The site on the cell wall galactomannoprotein of Asterophora parasitica posed a problem of mixed chemistry. Leucine, valine, isoleucine and proline side chains offered a greasy surface spread across helices and loops, but histidines, hydroxyl groups and exposed backbone lay among them. A small helical binder had to cover the hydrocarbon without stranding polar groups away from water. All structures and binding effects described here were computed, and none was measured.

Target sequence: MRFSSVFVLASLVVSSFASTAADVKAAIAIIDANLNGLANAVSTLPLVGGTLSQVLAIHTNAGPLIAASNKGAADAVNVSPKPLSVVDGRVILDSVQALESNIYHTLDDIADRSNIFSGFHVPAIPALIKQDLVNWNTATLALGAGLIGSVPADLLGNVTAFTTRTAANFGAAIAAFP

Starting binder, 63 residues: QNSGMSAEEQAARQAMLQAMIKILVKMLDKVEELKKAAGGKSEELSRIQKKLYKMLDDVVKKL

Modelled complex:
Amino acid sequence: MRFSSVFVLASLVVSSFASTAADVKAAIAIIDANLNGLANAVSTLPLVGGTLSQVLAIHTNAGPLIAASNKGAADAVNVSPKPLSVVDGRVILDSVQALESNIYHTLDDIADRSNIFSGFHVPAIPALIKQDLVNWNTATLALGAGLIGSVPADLLGNVTAFTTRTAANFGAAIAAFP
Amino acid sequence: QNSGMSAEEQAARQAMLQAMIKILVKMLDKVEELKKAAGGKSEELSRIQKKLYKMLDDVVKKL
């Protein structure tokens, strides 16, 4: 069993690596892909006549998005060098700003369906969807905080504004749930 | 409610709960099919459906 020490060390080395600006940008692209998955699942749930499978698909698609958002947050926290160059910071900021309308549209669409989730004879479902919104909010604000800690001063106002707008939109969507 | 579990144990628990949910949803779909074939009025199928909804609710609460 001497080989277990080698695997533990390799795992620690991989988890300890600093991220690059390219890693943060790539993580945001994965967030975008998973956001499209959630947005599609939500738009598929009709306002009348939806199914349990359609409702539970929203939860199923929220999981990978939350995970991708947490990964992006970790990459932003661990990015090196700090501060990012203005060029690299601008690329990353443009990438998160490109997500904003789809985030807010998806949150609005979930909130518009908030009364539907209680109609499936499964009382735990509204709380499940609310918890997904809370977890997604936490992950997205952690990404915002990681970027605030990593961007050059020139971009700090823009990243702070992104984080503030996003927090407000999550708060509004979460408030639609009991 | 995952206090005291390792990350690996939590992931396995979540996978098991998701598998149970898939099975329960498939069973509910089948019961609805059978109710439609019976004209929507089977007391036995309605009782089964109610039990399946309760089981599903219990599993969803554990997520």
């Amino acid at each position: 069993m001497r080989f277990s020490s080698v695997f533990v060390l390799a795992s620690l080395v991989v988890s300890s690596f600093a991220s690059t600006a390219a890693d943060v940008k790539a993580a945001i692209a994965i967030i975008d892909a998973n956001l499209n998955g959630l947005a599609n699942a939500v738009s598929t749930l009709p306002l009348v006549g939806g199914t349990l499978s359609q409702v539970l698909a929203i939860h199923t698609n929220a999981g990978p998005l939350i995970a991708a958002s947490n990964k992006g947050a970790a990459d932003a926290v661990n990015v090196s060098p700090k501060p990012l160059s203005v060029v690299d910071g601008r690329v990353i900021l443009d990438s998160v700003q490109a997500l904003e309308s789809n985030i807010y549209h998806t949150l609005d669409d979930i909130a518009d369906r908030s009364n539907i989730f209680s109609g499936f004879h499964v009382p735990a479902i509204p709380a499940l969807i609310k918890q997904d919104l809370v977890n997604w909010n936490t992950a997205t604000l952690a990404l915002g905080a990681g970027l605030i800690g990593s961007v050059p001063a020139d971009l700090l106002g823009n990243v702070t504004a992104f984080t503030t707008r996003t927090a407000a939109n999550f708060g509004a969507a979460i408030a639609a749930f009991p | 409610q995952n206090s005291g579990m390792s990350a690996e144990e939590q992931a396995a628990r979540q996978a098991m709960l998701q598998a149970m949910i898939k099975i329960l949803v498939k069973m509910l779909d089948k019961v609805e099919e059978l109710k439609k074939a019976a004209g929507g009025k089977s007391e036995e199928l309605s009782r089964i459906q109610k039990k399946l909804y309760k089981m599903l609710d219990d599993v969803v609460k554990k997520l």

In the starting model, Gln18 on the binder's first helix hydrogen-bonded to target His59. From the second helix, Tyr53 lay against target His121, and Leu56 against target Leu52 and Val122. Binder Asp57, Val60, Lys61 and the terminal Leu63 covered the target stretch from Val122 to Leu128. Each variant was made from the best design so far, the incumbent, and compared with it. All mutations were in the binder.

## Variant 1: positions 61 and 63

The first entry changed lysine 61 to threonine and leucine 63 to lysine. The predicted verdict was a severely impaired binder. Lys61 had rested on target Ala124 and Leu63 on target Leu128, but the variant could not be placed on the target with confidence. Shortening one side chain and charging the other may have stripped nonpolar cover from this end of the site, though neither was tested alone. The starting design remained the incumbent.

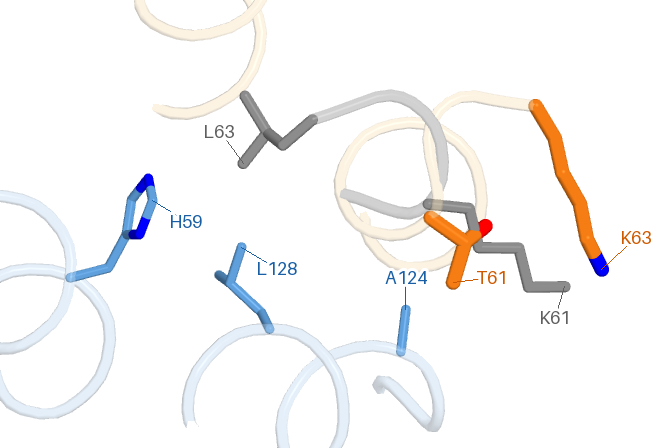
Leucine 63 to lysine and lysine 61 to threonine, overlaid on the earlier pose near target His59, Ala124 and Leu128, with old side chains gray, new ones orange and target residues blue. Dashes in these pictures mark polar contacts in a single prediction; some don't hold up in repeat predictions, and the text doesn't count them.

## Variant 2: positions 18 and 57

Glutamine 18 to glutamate and aspartate 57 to glutamate had essentially no expected effect on affinity. Glu18 kept the hydrogen bond to target His59 and also packed against it. Glu57, like the aspartate, touched target Val122 and Pro123 and bonded to the backbone of Ala124, while adding packing on that alanine. Binder Val25 reached target Ser53, but binder Val60 lost target Val122 and binder Lys61 lost target Ala124. Gains and losses apparently cancelled, and neither mutation was kept.

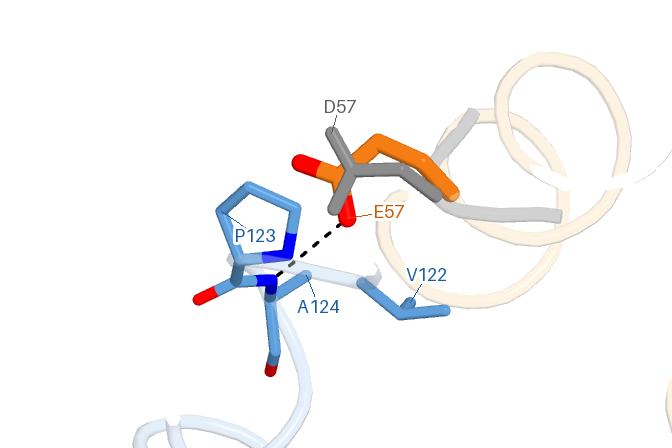
Aspartate 57 to glutamate, beside target Val122, Pro123 and Ala124.

## Variant 3: positions 29 and 56

With aspartate 29 changed to leucine and leucine 56 to glutamine, the modelled complex weakened drastically. No reliable pose emerged. Asp29 had only grazed target Ser53, whereas binder Leu56 had packed on target Leu52 and Val122. An amide between those greasy side chains would give up water for no hydrogen-bonding partner. That was a plausible cause, but the change at 29 could also have contributed. The incumbent stood.

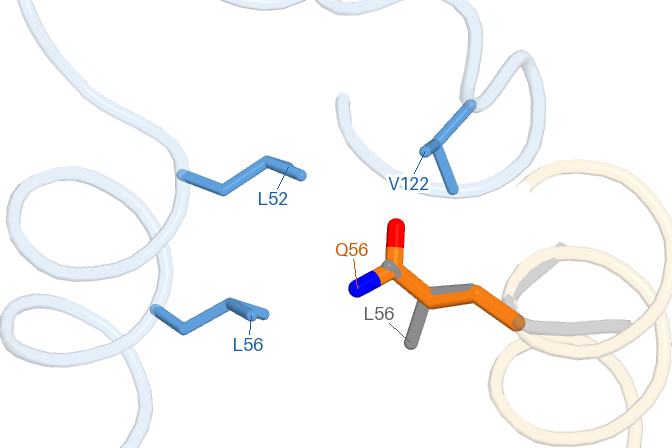
Leucine 56 to glutamine, superimposed on the earlier pose with target Leu52, Leu56 and Val122.

## Variant 4: positions 50 and 57

A variant with lysine 50 to alanine and aspartate 57 to asparagine was built from the incumbent. Toward the target, it was predicted to be the stronger binder. Position 50 made no lasting contact before or after. Asn57 did what the aspartate had done, packing on target Val122 and Pro123 and bonding to the Ala124 backbone. The contacts therefore did not explain the gain. A neutral amide might be cheaper to bury beside this nonpolar stretch, and alanine might have steadied the helix. Both mutations passed into the new incumbent.

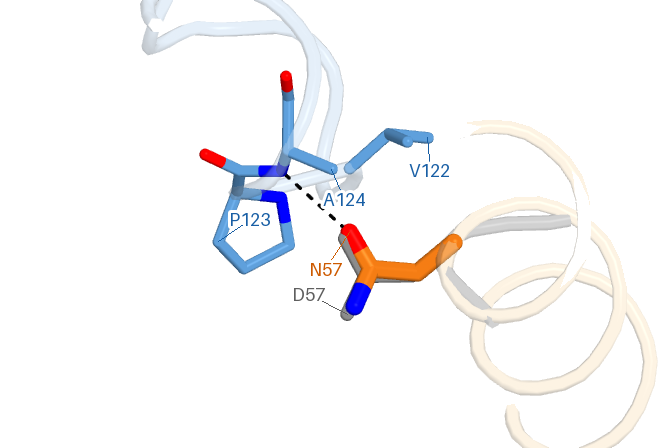
Aspartate 57 to asparagine, next to target Val122, Pro123 and Ala124.

## Variant 5: positions 56 and 60

In the calculations, leucine 56 to phenylalanine with valine 60 to glutamate appeared to compromise binding severely. The binding geometry became uncertain. Binder Leu56 had touched target Leu52 and Val122, and Val60 had sat among target Val122, Ala124, Ile125 and Leu128. A carboxylate would find little to compensate its charge there, and a rigid ring at 56 might not have fitted. The pair was discarded.

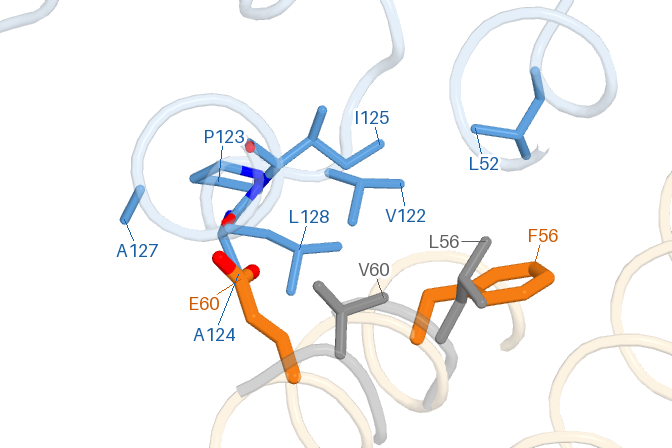
Valine 60 to glutamate and leucine 56 to phenylalanine, laid over the earlier pose among target Leu52, Val122, Ala124, Ile125 and Leu128.

## Variant 6: positions 18 and 53

This entry combined glutamine 18 to glutamate with tyrosine 53 to glutamate, and the computed verdict was an improved binder. In the incumbent, Gln18 had only brushed target His59 and Thr60. Glu18 bonded to His59 and packed against it, a natural pairing of carboxylate and imidazole. Position 53 traded the tyrosine's contact with target His121 for one with target Val122.

The first helix also engaged more closely, with Ile21 and Lys22 meeting target Leu56, and Val25 meeting target Ser53. On the second, Leu56, Asn57 and Val60 lost target Leu52, Pro123 and Val122, respectively. Since Glu18 had brought no net gain with a different partner in variant 2, Glu53 or the combination may have mattered. This became the incumbent.

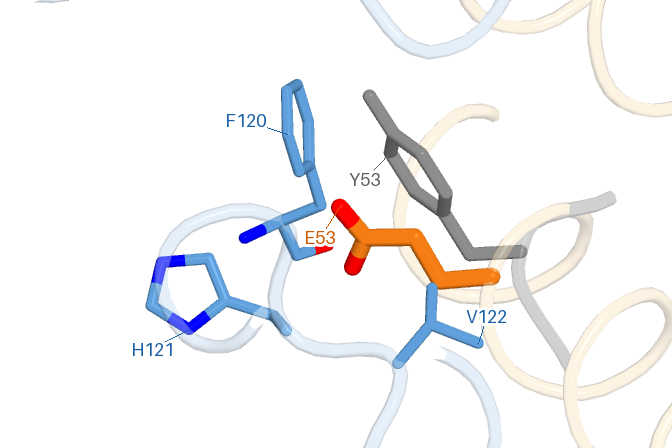
Tyrosine 53 to glutamate, near target Phe120, His121 and Val122.

## Variant 7: positions 28 and 34

For leucine 28 to isoleucine and leucine 34 to glutamate, no appreciable effect on affinity was expected. Ile28 packed on target Leu52 as the leucine had, and position 34 stayed clear of the target. Binder Asn57 regained target Pro123. Meanwhile binder Ile21 and Leu63 lost target Leu56 and Leu128, respectively, and Asp29 lost a hydrogen bond to the target Leu52 backbone. Either aliphatic shape seemed adequate at 28. The incumbent was retained.

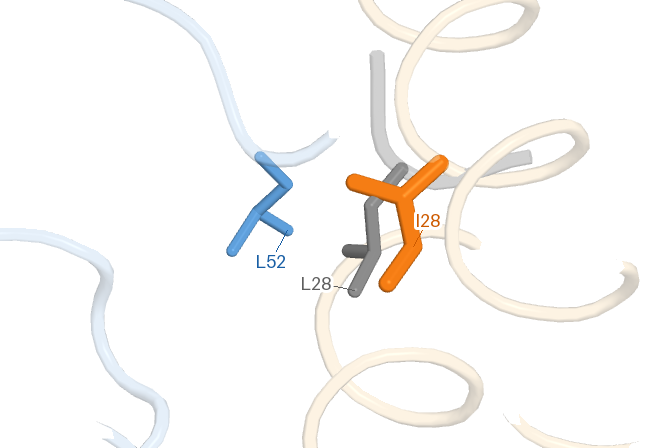
Leucine 28 to isoleucine, alongside target Leu52.

## Variant 8: positions 56 and 60

Owing to leucine 56 to methionine and valine 60 to phenylalanine, the complex was predicted to weaken sharply. The incumbent's Leu56 had contacted target Val122, and its Val60 target Ala124 and Leu128, but the variant yielded no trustworthy arrangement. Both replacements were nonpolar, so greasiness alone was evidently insufficient. The ring may have been too bulky or the methionine too flexible. Neither was carried forward.

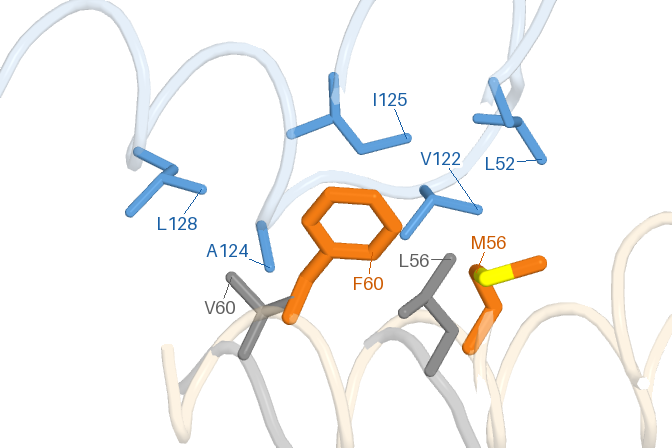
Valine 60 to phenylalanine and leucine 56 to methionine, with target Leu52, Val122, Ala124, Ile125 and Leu128.

## Variant 9: positions 28 and 29

Leucine 28 to methionine and aspartate 29 to glycine were introduced together, giving by prediction a much weaker binder. Met28 still touched target Leu52. Asp29, however, had by now been hydrogen-bonding to target Ser53 and to the backbone of Leu52 and Ser53, and glycine held no steady contact. Binder Glu53 shifted from target Val122 to His121, Lys22 left target Leu56, and Asn57 picked up target Pro123. Losing the polar anchor was the likeliest cause, perhaps compounded by glycine loosening the helix. The incumbent was unchanged.

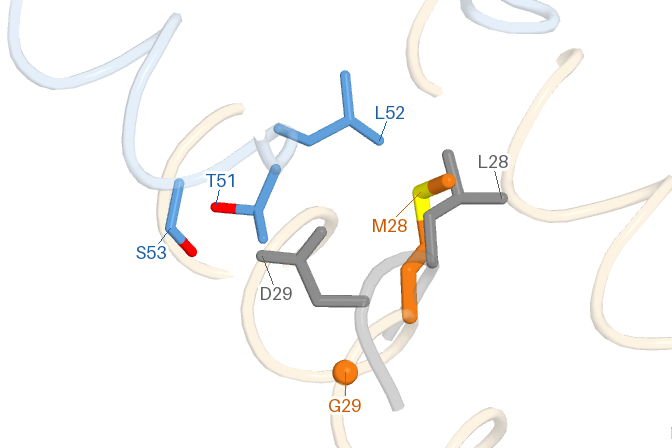
Aspartate 29 to glycine and leucine 28 to methionine, by target Thr51, Leu52 and Ser53.

## Variant 10: positions 29 and 56

According to the modelling, aspartate 29 to phenylalanine with leucine 56 to glutamate appeared to undermine binding badly. No dependable complex was obtained. Phenylalanine could not accept the aspartate's hydrogen bonds from target Leu52 and Ser53, and glutamate put a charge where leucine had met target Val122. As in variant 3, the polar and nonpolar roles had been reversed, and either mismatch might have sufficed. The variant was dropped.

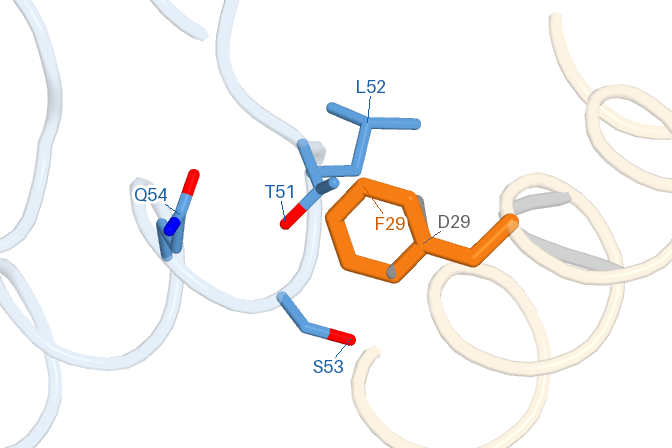
Aspartate 29 to phenylalanine, placed on the earlier pose near target Thr51, Leu52, Ser53 and Gln54.

## Variant 11: positions 25 and 60

The entry for valine 25 to alanine and valine 60 to isoleucine returned a predicted verdict of improved binding. Val25 had touched target Leu52, Ser53 and Leu56, while alanine touched only Leu52. Ile60 kept target Ala124 and Leu128, with an extra carbon and the same branching as valine.

Binder Leu56 now reached target Leu52 and Leu56, and Asp29 packed on target Thr51, although binder Lys22 lost target Leu56 and Leu63 slipped from target Leu128. The smaller residue at 25 may have let the helices settle closer while isoleucine filled spare room. Both mutations entered the incumbent.

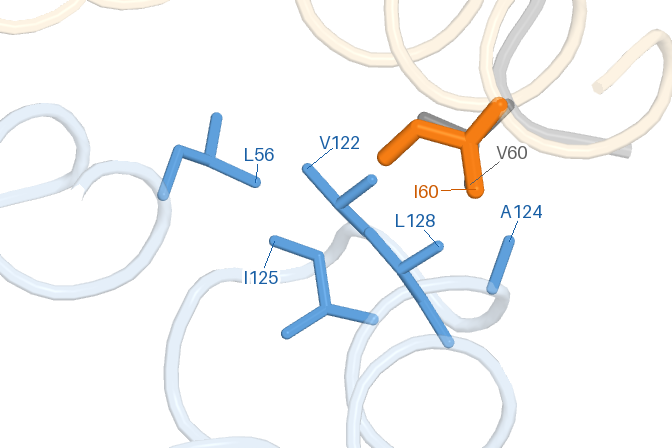
Valine 60 to isoleucine, amid target Leu56, Val122, Ala124, Ile125 and Leu128.

## Variant 12: positions 18 and 63

The computed effect on affinity of glutamate 18 to alanine and leucine 63 to glutamine was detrimental. Ala18 gave up both the hydrogen bond and the packing with target His59. Gln63 formed its own bond to that histidine, where the leucine had merely skimmed His59 and Leu128. A bond from the chain's presumably mobile end seemed a poor substitute for one from the helix. The incumbent stayed.

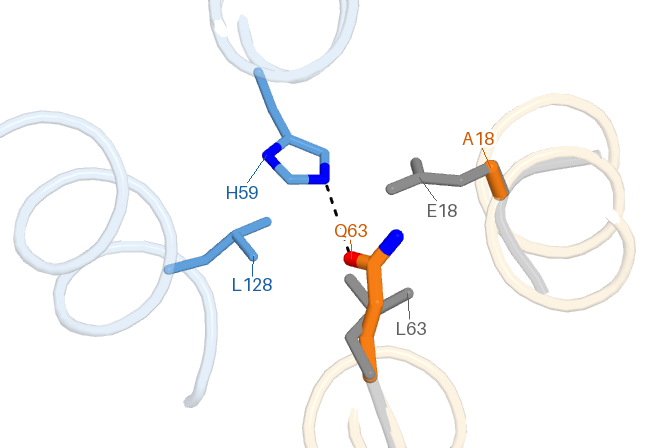
Leucine 63 to glutamine and glutamate 18 to alanine, with target His59 and Leu128.

## Variant 13: positions 18 and 28

After glutamate 18 to aspartate and leucine 28 to phenylalanine, the modelled complex held about as well as before. Asp18 no longer packed on target His59 but preserved the hydrogen bond, and Phe28 took over the contact with target Leu52. This suggested that the bond mattered more than side-chain length at 18, and that 28 had room for a ring. Neither mutation was adopted.

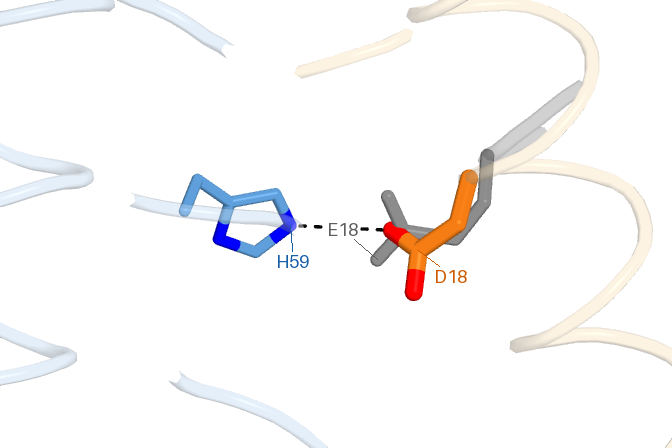
Glutamate 18 to aspartate, beside target His59.

## Variant 14: positions 18 and 63

Glutamate 18 to serine and leucine 63 to isoleucine were made on the incumbent, and the result was predicted to be the weaker binder. Serine, though polar, was apparently too short to hold target His59. Ile63 was only marginally in touch with target Leu128, and binder Asp29 lost its packing on target Leu52. Together with variant 12, this pointed toward the missing bond at 18, although both variants also replaced Leu63. The incumbent was kept.

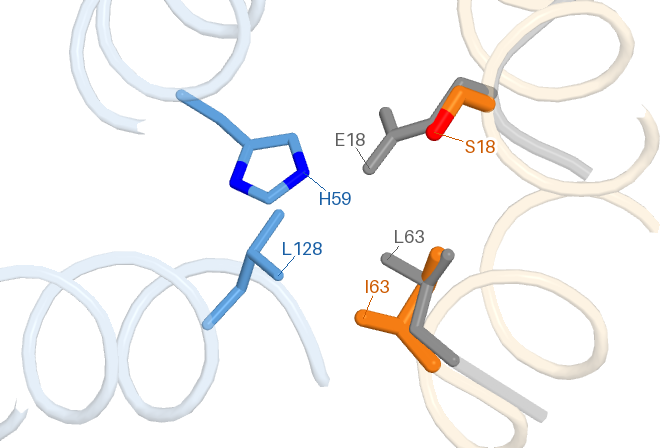
Leucine 63 to isoleucine and glutamate 18 to serine, near target His59 and Leu128.

## Variant 15: positions 25 and 53

As computed, alanine 25 to valine with glutamate 53 to tyrosine appeared to compromise binding. Both restored starting residues. Val25 touched target Ser53 as well as Leu52, and Tyr53 returned to target His121 in place of Val122. Binder Asp29 lost its packing on target Thr51 and Leu52 and its bond to the Leu52 backbone. The valine may have propped the helix away from the target, though the tyrosine's share was not isolated. Neither reversion was kept.

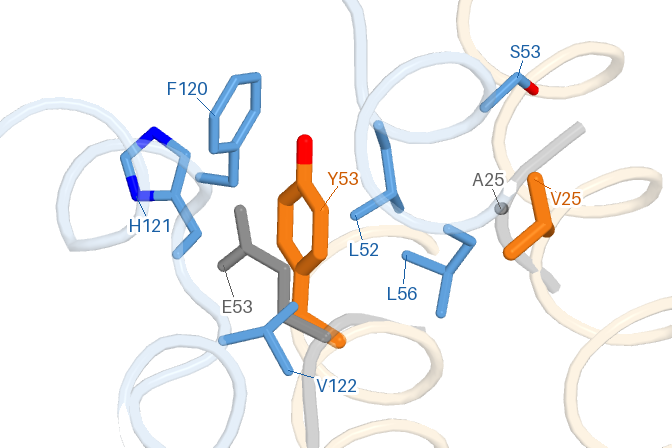
Alanine 25 to valine and glutamate 53 to tyrosine, with target Leu52, Ser53, Leu56, Phe120, His121 and Val122.

## What the predictions favored

Variant 11 was the best design overall, with a confidently modelled interface and far better predicted binding than the start. It differed from the start by carrying Glu18, Ala25, Ala50, Glu53, Asn57 and Ile60.

Final binder: QNSGMSAEEQAARQAMLEAMIKILAKMLDKVEELKKAAGGKSEELSRIQAKLEKMLNDVIKKL

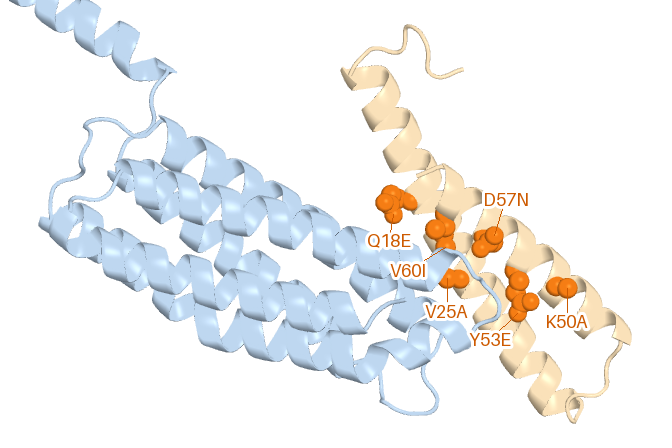
The whole final complex, with the target pale blue, the binder pale orange and side chains that differ from the start as orange spheres.

The predictions favored an aliphatic center held by polar anchors, although mutations always came in pairs and individual roles remained inferences. The center was binder Leu56, against target Leu52, Leu56 and Val122, with a branched residue such as Ile60 against target Ala124 and Leu128. Binder Ile21 and Lys22 added packing on target Leu56 and Thr60, respectively. Around target Leu52, position 28 accepted leucine, isoleucine or phenylalanine, and the best design had a small alanine at 25.

The preferred anchors were a carboxylate at binder 18 for target His59, Asp29 for the backbone and serine at target Leu52 and Ser53, and Asn57 for the target Ala124 backbone. Binder Glu53 beside target Val122 featured in better designs than tyrosine did. The changes to avoid, judging from the pairs tested, were polar residues at 56, charge at 60, aromatic rings at either, loss of Asp29, side chains at 18 too short to reach the histidine, and threonine at 61 combined with lysine at 63.